Fitting a helical minibinder to an acidic face of a DtxR-type protein

How does a small protein grip a surface crowded with carboxylates? The target here is an archaeal HTH dtxR-type domain-containing protein, and its mostly helical site mixes many glutamates with amides, histidines and a few nonpolar side chains. Covering a charged group strips away water, so a binder has to repay that cost through polar partners or close packing.

Target sequence: MRRKTIEEYIELIYELEKQGGQAQTGAIAEEMNITPPSVTEMLQKLEKEGYVHYKSYSGATLTGKGRRLANRLAKRHETIAEFFEMIGVDHDQAQIDACQIEHHISERSFQQLEKYVRSIQEKP

Starting binder, an 81-residue minibinder: GLSREERRPLIRARYARNFAGLKQRYLQAVANTKAKYAALVASGEATAASERENEADLRHAEHVYIPMALRIQQQQQDELQ

A model of the two together, with the target as the first chain:
């Protein structure tokens, strides 16, 4: 199971929770433009891995582990996008590129990038 | 069934509807997030923390919907090939 796919589900579930409390299987399928059976299969897997609480007919909510991952990804995305804007990439392209990179960058590399970005933001 | 050439405009029309639907759901998520914060302001319950949360929620909506748009774009590209 690809890290990118897991992380995208977690981020979408978090967003849908913010909108209405539970991420319904049909809503996830609609947003990702895939079949409901495919969503059900992934939600069962995410539950086994401890990221979601999943109930048939009710949908999914994030566990504490799931929410921590979603928050980490949001921070990662923001930092990478800020880096691209600092080096002259326009906002829209920076957002697209950050989405493509955030699921593939190692934690070690991200920590160094974050240090660099923060050091520049703290300079007048 | 239909030939490849006959399927192409049908595929394009379907993905155009998918993109339009995705855009509308994104705009609704943004509107809902803004409305929640506006209610806090109107009731006098807004704090610096709730303002930061509102800004983070708006950024999160954008962060989530961009990959969904890219996914649909790739699906269309694959189906047209």
């Amino acid at each position: 199971m690809r890290r990118k796919t897991i992380e995208e589900y977690i981020e979408l579930i978090y967003e849908l929770e913010k909108q209405g409390g539970q991420a319904q299987t049909g809503a996830i399928a609609e947003e990702m433009n895939i079949t409901p059976p495919s969503v059900t299969e992934m939600l069962q897997k995410l539950e086994k891995e401890g990221y979601v609480h999943y109930k048939s007919y009710s949908g999914a909510t994030l566990t504490g582990k799931g929410r921590r991952l979603a928050n980490r990804l949001a921070k990662r995305h923001e930092t990478i996008a800020e880096f691209f804007e600092m080096i002259g990439v326009d906002h829209d392209q920076a957002q697209i590129d950050a989405c493509q990179i955030e699921h593939h960058i190692s934690e070690r590399s991200f920590q160094q990038l974050e240090k660099y970005v923060r050091s520049i933001q703290e300079k007048p | 069934g239909l030939s490849r050439e006959e399927r192409r405009p049908l595929i394009r029309a379907r993905y155009a509807r998918n993109f339009a639907g995705l855009k509308q759901r994104y705009l609704q998520a943004v509107a809902n997030t803004k409305a929640k914060y506006a209610a806090l302001v109107a009731s006098g319950e807004a704090t610096a923390a709730s303002e930061r949360e509102n800004e983070a929620d708006l950024r999160h909506a954008e962060h989530v919907y961009i990959p969904m748009a890219l996914r649909i774009q790739q699906q269309q590209q694959d189906e047209l090939q």

All structures and outcomes here are computed, with each effect inferred by comparing predicted interfaces, and nothing is measured. The binder meets the target with its first and second helices. Each trial modifies the best design so far, initially the starting binder, and is judged against it.

Trial 1 makes P67Q in the binder's second helix, where the proline packs against target C99. The prediction is much worse than for the starting binder. The variant has no reliable docked position, so its contacts cannot explain the loss. Proline often bends a helix, and removing it may change more than a side chain. P67 stays.

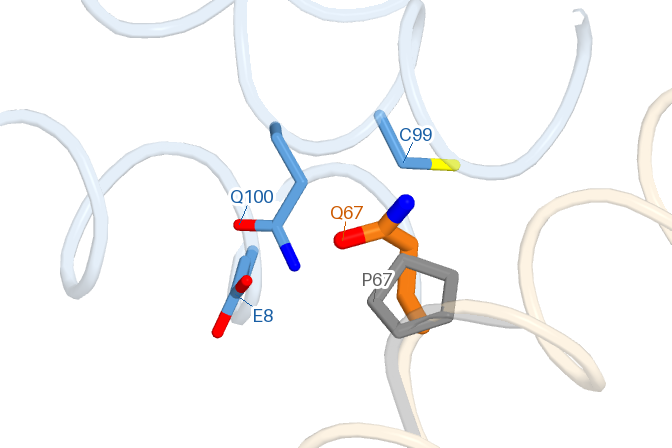
P67Q, overlaid on the earlier pose near target E8, C99 and Q100, with the old side chain gray, the new one orange and target residues blue. Here and below, any dashes link polar atoms that lie close in one sampled model; a bond that most other predictions lack is treated as absent in the text.

Trial 2 makes H60T, also in the second helix. The histidine lies against target Y14 and E15 and hydrogen-bonds to E15. Following this substitution, the binder is expected to bind less tightly. Threonine keeps only the Y14 contact, and binder H63 stops packing on target E102. A short side chain probably covers too little of this surface, and H60 is kept.

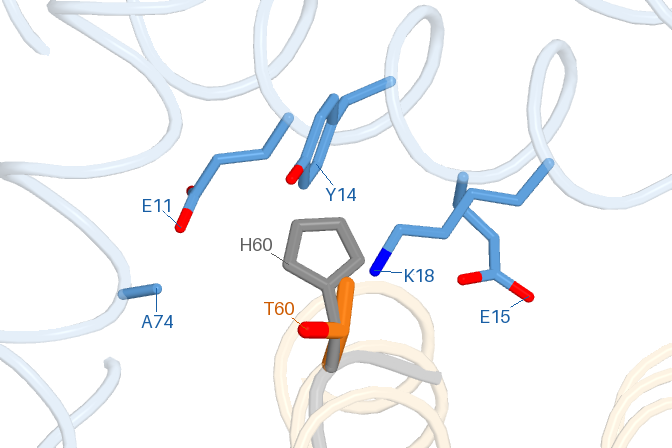
H60T beside target Y14 and E15.

Trial 3 combines N18L and T33D in the first helix. Binder N18 hydrogen-bonds to target N33, while binder T33 only grazes target Q19. Predicted affinity falls sharply, and the pair is dropped. No dependable complex emerges. Leucine cannot make the asparagine's hydrogen bond, and aspartate brings negative charge toward an acidic surface, but either could be responsible.

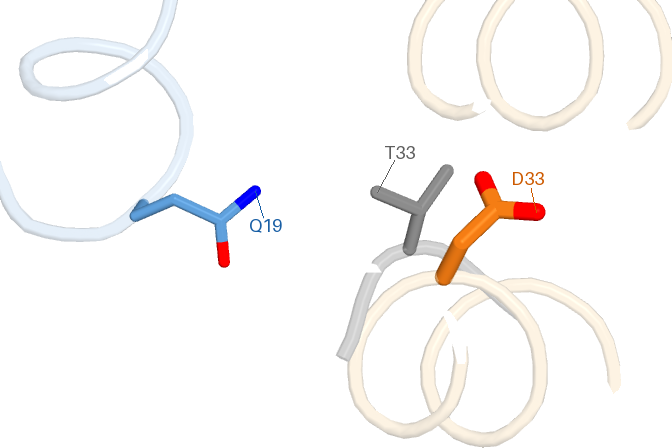
T33D, overlaid on the earlier pose near target Q19.

Trial 4 pairs A61I with M68F in the second helix. The alanine brushes target E15, and the methionine rests on target E31 and M32. The modelled interaction is strongly disfavoured, so neither is kept. I61 now packs on E15 and F68 adds target L12, while binder I72 loses target N33. The added bulk may disturb how the helix sits, though the contacts do not single out a cause.

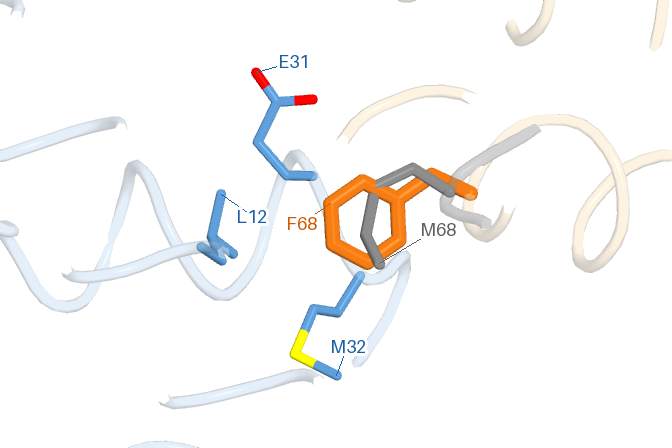
M68F among target L12, E31 and M32.

Trial 5 makes A61D alone, replacing the same alanine at the edge of target E15. The predicted result is far worse than the best design so far. Aspartate forms a salt bridge with target K18, and binder H63 gains a hydrogen bond to target H77, but the new carboxylate sits close to E15. Repulsion and crowding there probably outweigh the gains. A61 stays.

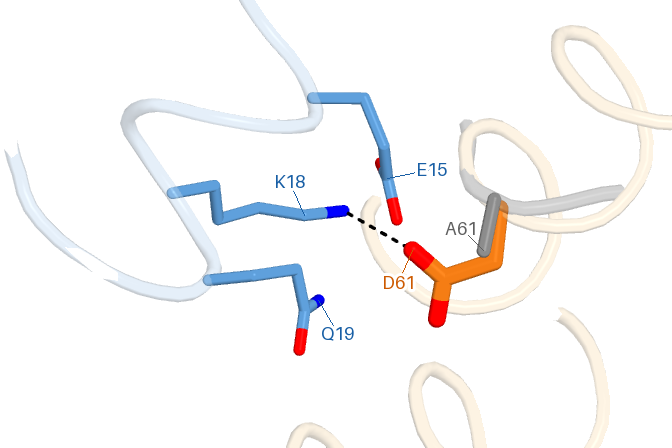
A61D near target E15, K18 and Q19.

Trial 6 makes A29H in the first helix, where the alanine packs on target Q19. With this substitution, the binder is predicted to hold the target more tightly. Histidine still packs on Q19, adds a backbone hydrogen bond with it, and reaches target E15 for both packing and hydrogen bonding. A longer side chain able to donate to a carboxylate seems to suit this spot. This becomes the best design so far.

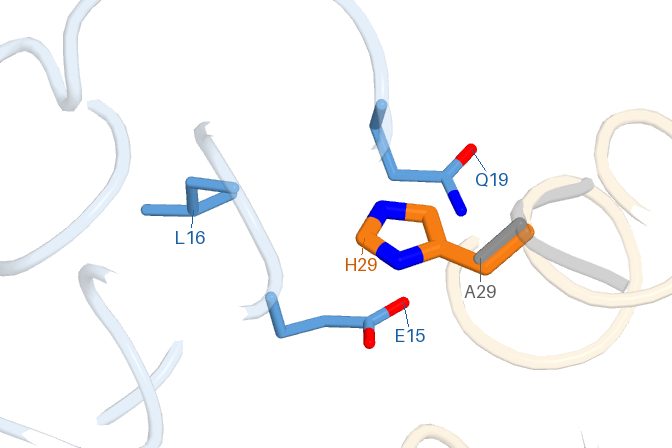
A29H near target E15, L16 and Q19.

Trial 7 combines D57T and R59L in the second helix. Binder D57 packs on and forms a salt bridge with target K18, and binder R59 pairs with target E78. Computed affinity is greatly diminished, and both are discarded. The variant cannot be placed with confidence. Neither replacement can form a salt bridge, a plausible reason, but the trial cannot say which loss matters.

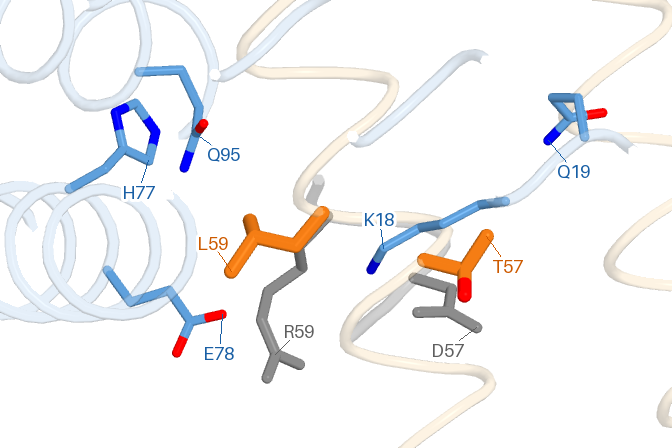
D57T and R59L, overlaid on the earlier pose near target K18 and E78.

Trial 8 makes P67Q together with Q73K, now with H29 present. The proline touches target C99, whereas binder Q73 has no lasting target contact. Under this variant, the predicted interaction is favoured, and both substitutions are carried forward. Q67 packs on target E8 and hydrogen-bonds to target E11 and H103. Binder L70 settles onto target I96, although some first-helix contacts with target E15 and Q19 are lost. K73 stays clear of the target.

Glutamine's longer reach may help, yet P67Q alone fared badly in trial 1. The difference could come from H29, from K73 and its added positive charge, or from both.

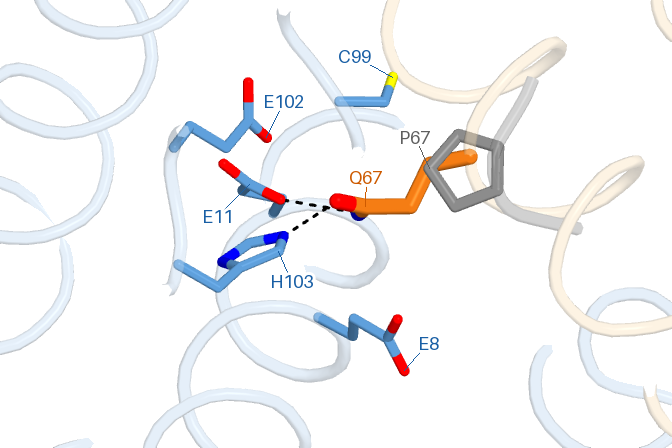
P67Q near target E8, E11, C99 and H103.

Trial 9 makes H29A and Q67P. Binder H29 contacts target E15 and Q19, and binder Q67 contacts target E8, E11 and H103. The prediction comes out much worse. Alanine retains only Q19, proline returns to target C99, and binder L70 leaves target I96. This variant is the starting binder plus Q73K, so the lysine alone cannot account for the progress. H29 and Q67 remain, their separate shares unresolved.

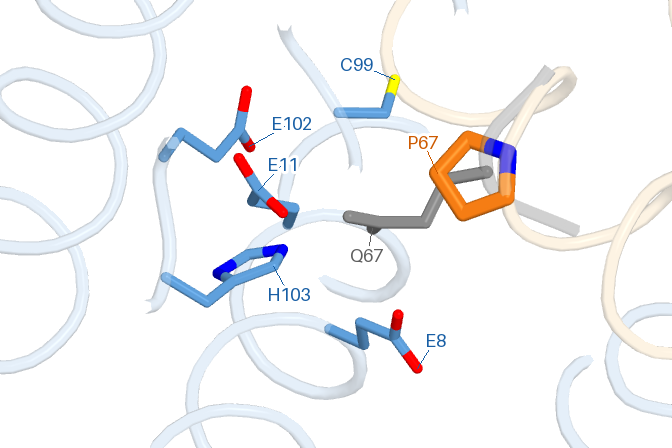
Q67P near target E8, E11, C99 and H103.

Trial 10 pairs R25N with R59K. Binder R25, in the first helix, packs on and forms salt bridges with target E30 and E31, while R59 pairs with target E78. Following these substitutions, the binder is expected to bind about as tightly as before. N25 hydrogen-bonds to E31, K59 hardly reaches E78, and the first helix gains contacts with target E31 and Q19. The salt bridges appear replaceable, perhaps because water competes for them. The best design so far is unchanged.

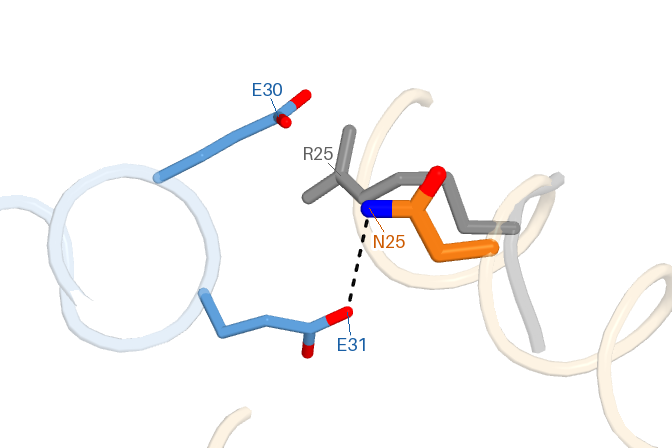
R25N beside target E30 and E31.

Trial 11 combines L22D and R25K in the first helix. The leucine skims target E31, and the arginine engages target E30 and E31. Predicted affinity drops steeply, and the pair is set aside. There is no trustworthy pose to inspect. Since position 25 has just tolerated asparagine, suspicion falls on the aspartate, which would put a negative charge near E31.

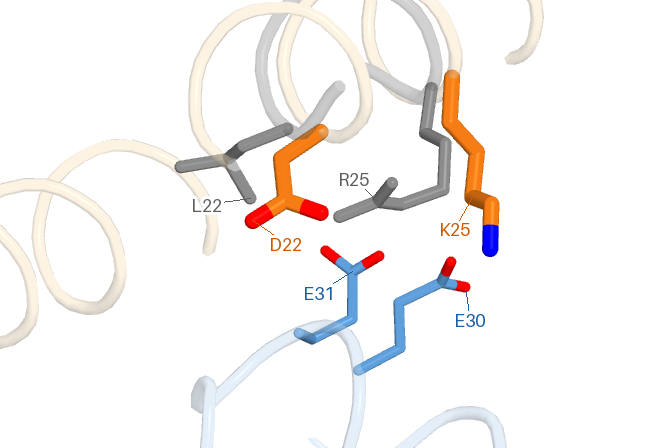
L22D and R25K, overlaid on the earlier pose near target E30 and E31.

Trial 12 makes H29R and H60F. Both binder histidines hydrogen-bond to target E15, with H29 also packing on target Q19, and H60 on target Y14 and E15. The modelled interaction is favoured, making this the best design so far. R29 forms salt bridges with target E15 and E31 and a backbone hydrogen bond with Q19. F60 spreads across target E11, Y14, E15 and A74, and binder N32 and T33 gain hydrogen bonds to Q19.

The substitutions may be complementary, with arginine satisfying the charge of E15 while phenylalanine covers nearby carbon atoms. Neither is tested alone, so the credit is shared.

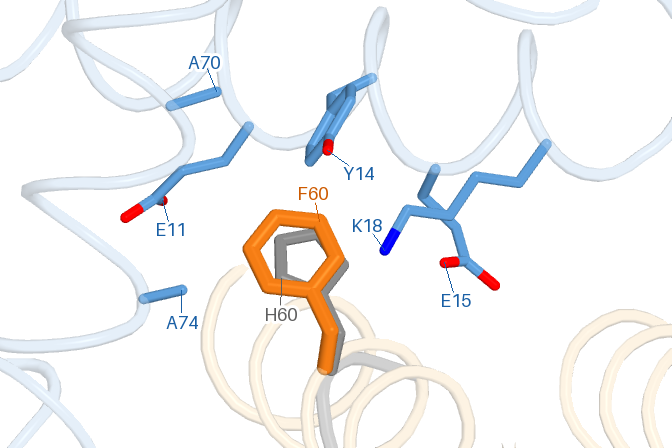
H60F among target E11, Y14, E15 and A74.

Trial 13 pairs A39R in the first helix with Q76L in the second. Neither original residue touches the target consistently. The predicted outcome is about equal to the best design so far. The replacements also make no steady contact, and binder Q67 merely trades a hydrogen bond with target E8 for one with E11. These positions probably lie too far from the interface to matter, and neither substitution is kept.

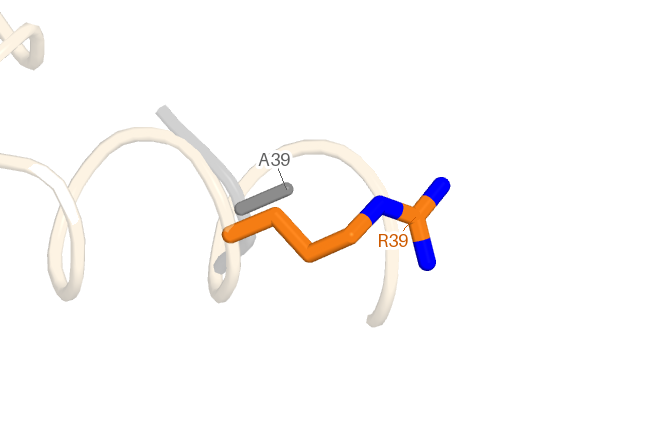
A39R, with no target residue close enough to draw.

Trial 14 combines K36G and I66V. Binder K36, in the first helix, is in marginal contact with target K18, while binder I66 packs on target Q95, I96 and C99. After these substitutions, binding is expected to be about as tight. Glycine makes no steady contact, and valine keeps all of isoleucine's partners, suggesting that a slightly smaller branched side chain suffices. The design stays as it is.

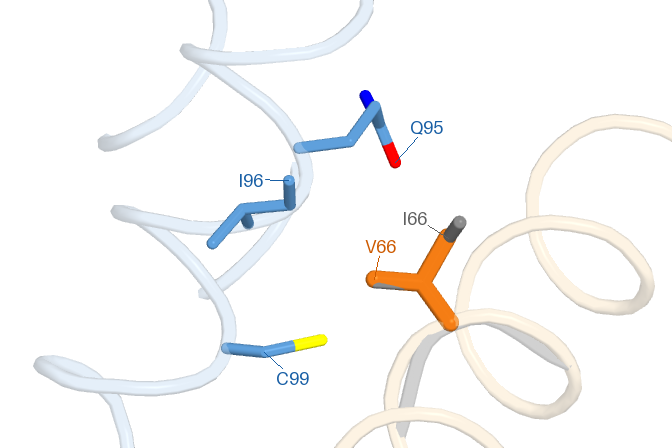
I66V against target Q95, I96 and C99.

Trial 15 makes R25K and R59S, replacing the binder arginines that pair with target E30 and E31 and with target E78, respectively. Predicted affinity is essentially retained, and the pair is not adopted. K25 holds only E30, S59 leaves the target, and binder R29 loses its salt bridge to target E15. Tolerance of these changes points toward L22D as the trouble in trial 11 and D57T in trial 7, although the background design now differs.

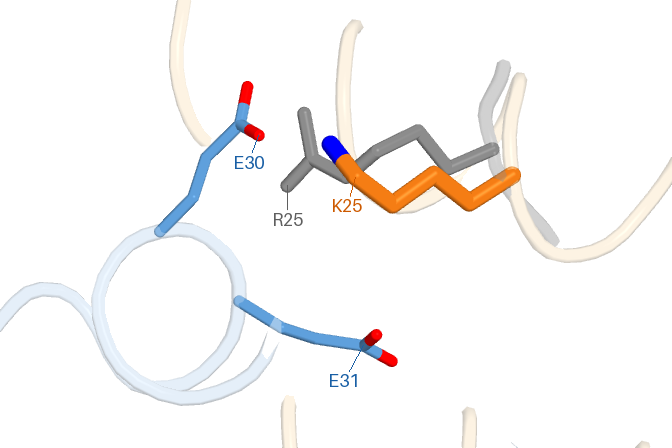
R25K beside target E30 and E31.

Trial 16 pairs Q67F with M68L. Binder Q67 currently hydrogen-bonds to target E8 and H103 and also packs on target C99, while binder M68 rests on target M32. Under this variant, the computed interaction is largely unaffected. F67 packs on target E8, E11 and C99, and L68 on target L12, E31 and M32. Packing may be compensating for the lost hydrogen bonds. Q67 and M68 are retained.

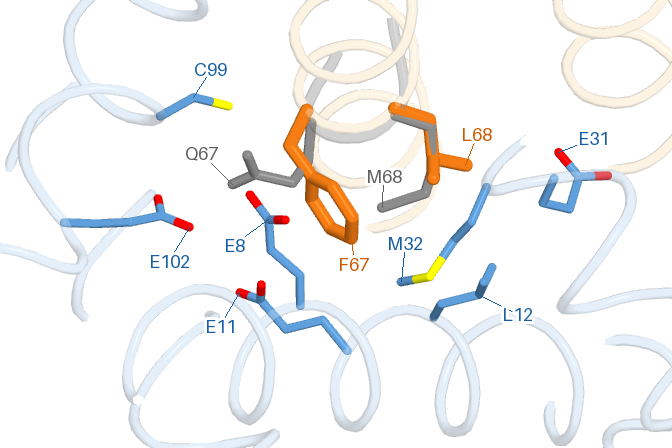
Q67F and M68L among target E8, E11, L12, E31, M32 and C99.

Trial 17 makes T33I, replacing the binder threonine that now hydrogen-bonds to target Q19. The prediction is roughly equivalent to the best design so far. Isoleucine only brushes target E15 and Q19, and binder L22 slips off target E31. The threonine's hydrogen bond apparently contributes little, and the substitution is not taken up.

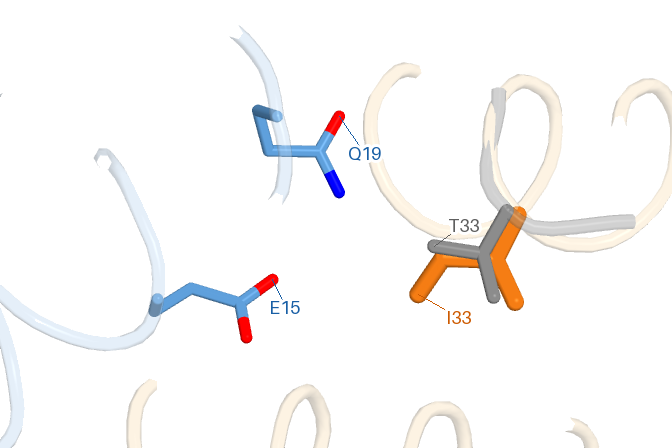
T33I near target E15 and Q19.

The best design overall is the one from trial 12, carrying A29R, H60F, P67Q and Q73K. It is predicted to bind far better than the starting binder, with a confidently modelled interface.

Final binder: GLSREERRPLIRARYARNFAGLKQRYLQRVANTKAKYAALVASGEATAASERENEADLRFAEHVYIQMALRIKQQQQDELQ

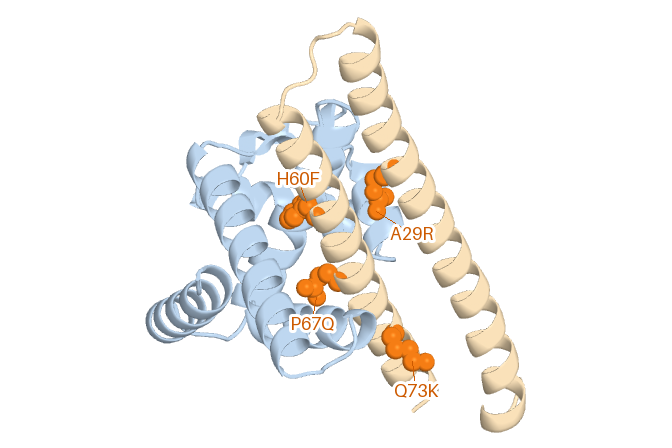
The whole final complex, with the target pale blue, the binder pale orange and side chains that differ from the start shown as orange spheres.

The predictions favour a binder that surrounds target E15 with both polar partners and close packing. That means a long hydrogen-bond donor at binder position 29, histidine or arginine, and a ring at 60 against target Y14, with R29 and F60 the best pairing tried. Position 67 does well with a side chain reaching target E8, either glutamine or, alongside L68, phenylalanine, though glutamine does not help on its own in the starting binder.

Around these, the modelled interface uses aliphatic side chains at binder 64 on target L12, at 66 and 70 on target I96, and at 68 on target M32. Binder H63 hydrogen-bonds to target E11 and E102, R71 pairs with target E8, and Q75 holds target N33, although none of those three is varied. Binder D57 opposite target K18, and N18 opposite target N33, are prudent to keep, while positions 25 and 59 accept several polar residues.

The predictions disfavour shrinking position 60 to threonine, placing aspartate at 61, and adding bulk at 61 and 68 together. Every variant that introduces an aspartate, at 22, 33 or 61, fares much worse. Only the last is isolated, but the pattern argues against bringing new negative charge up to this acidic face.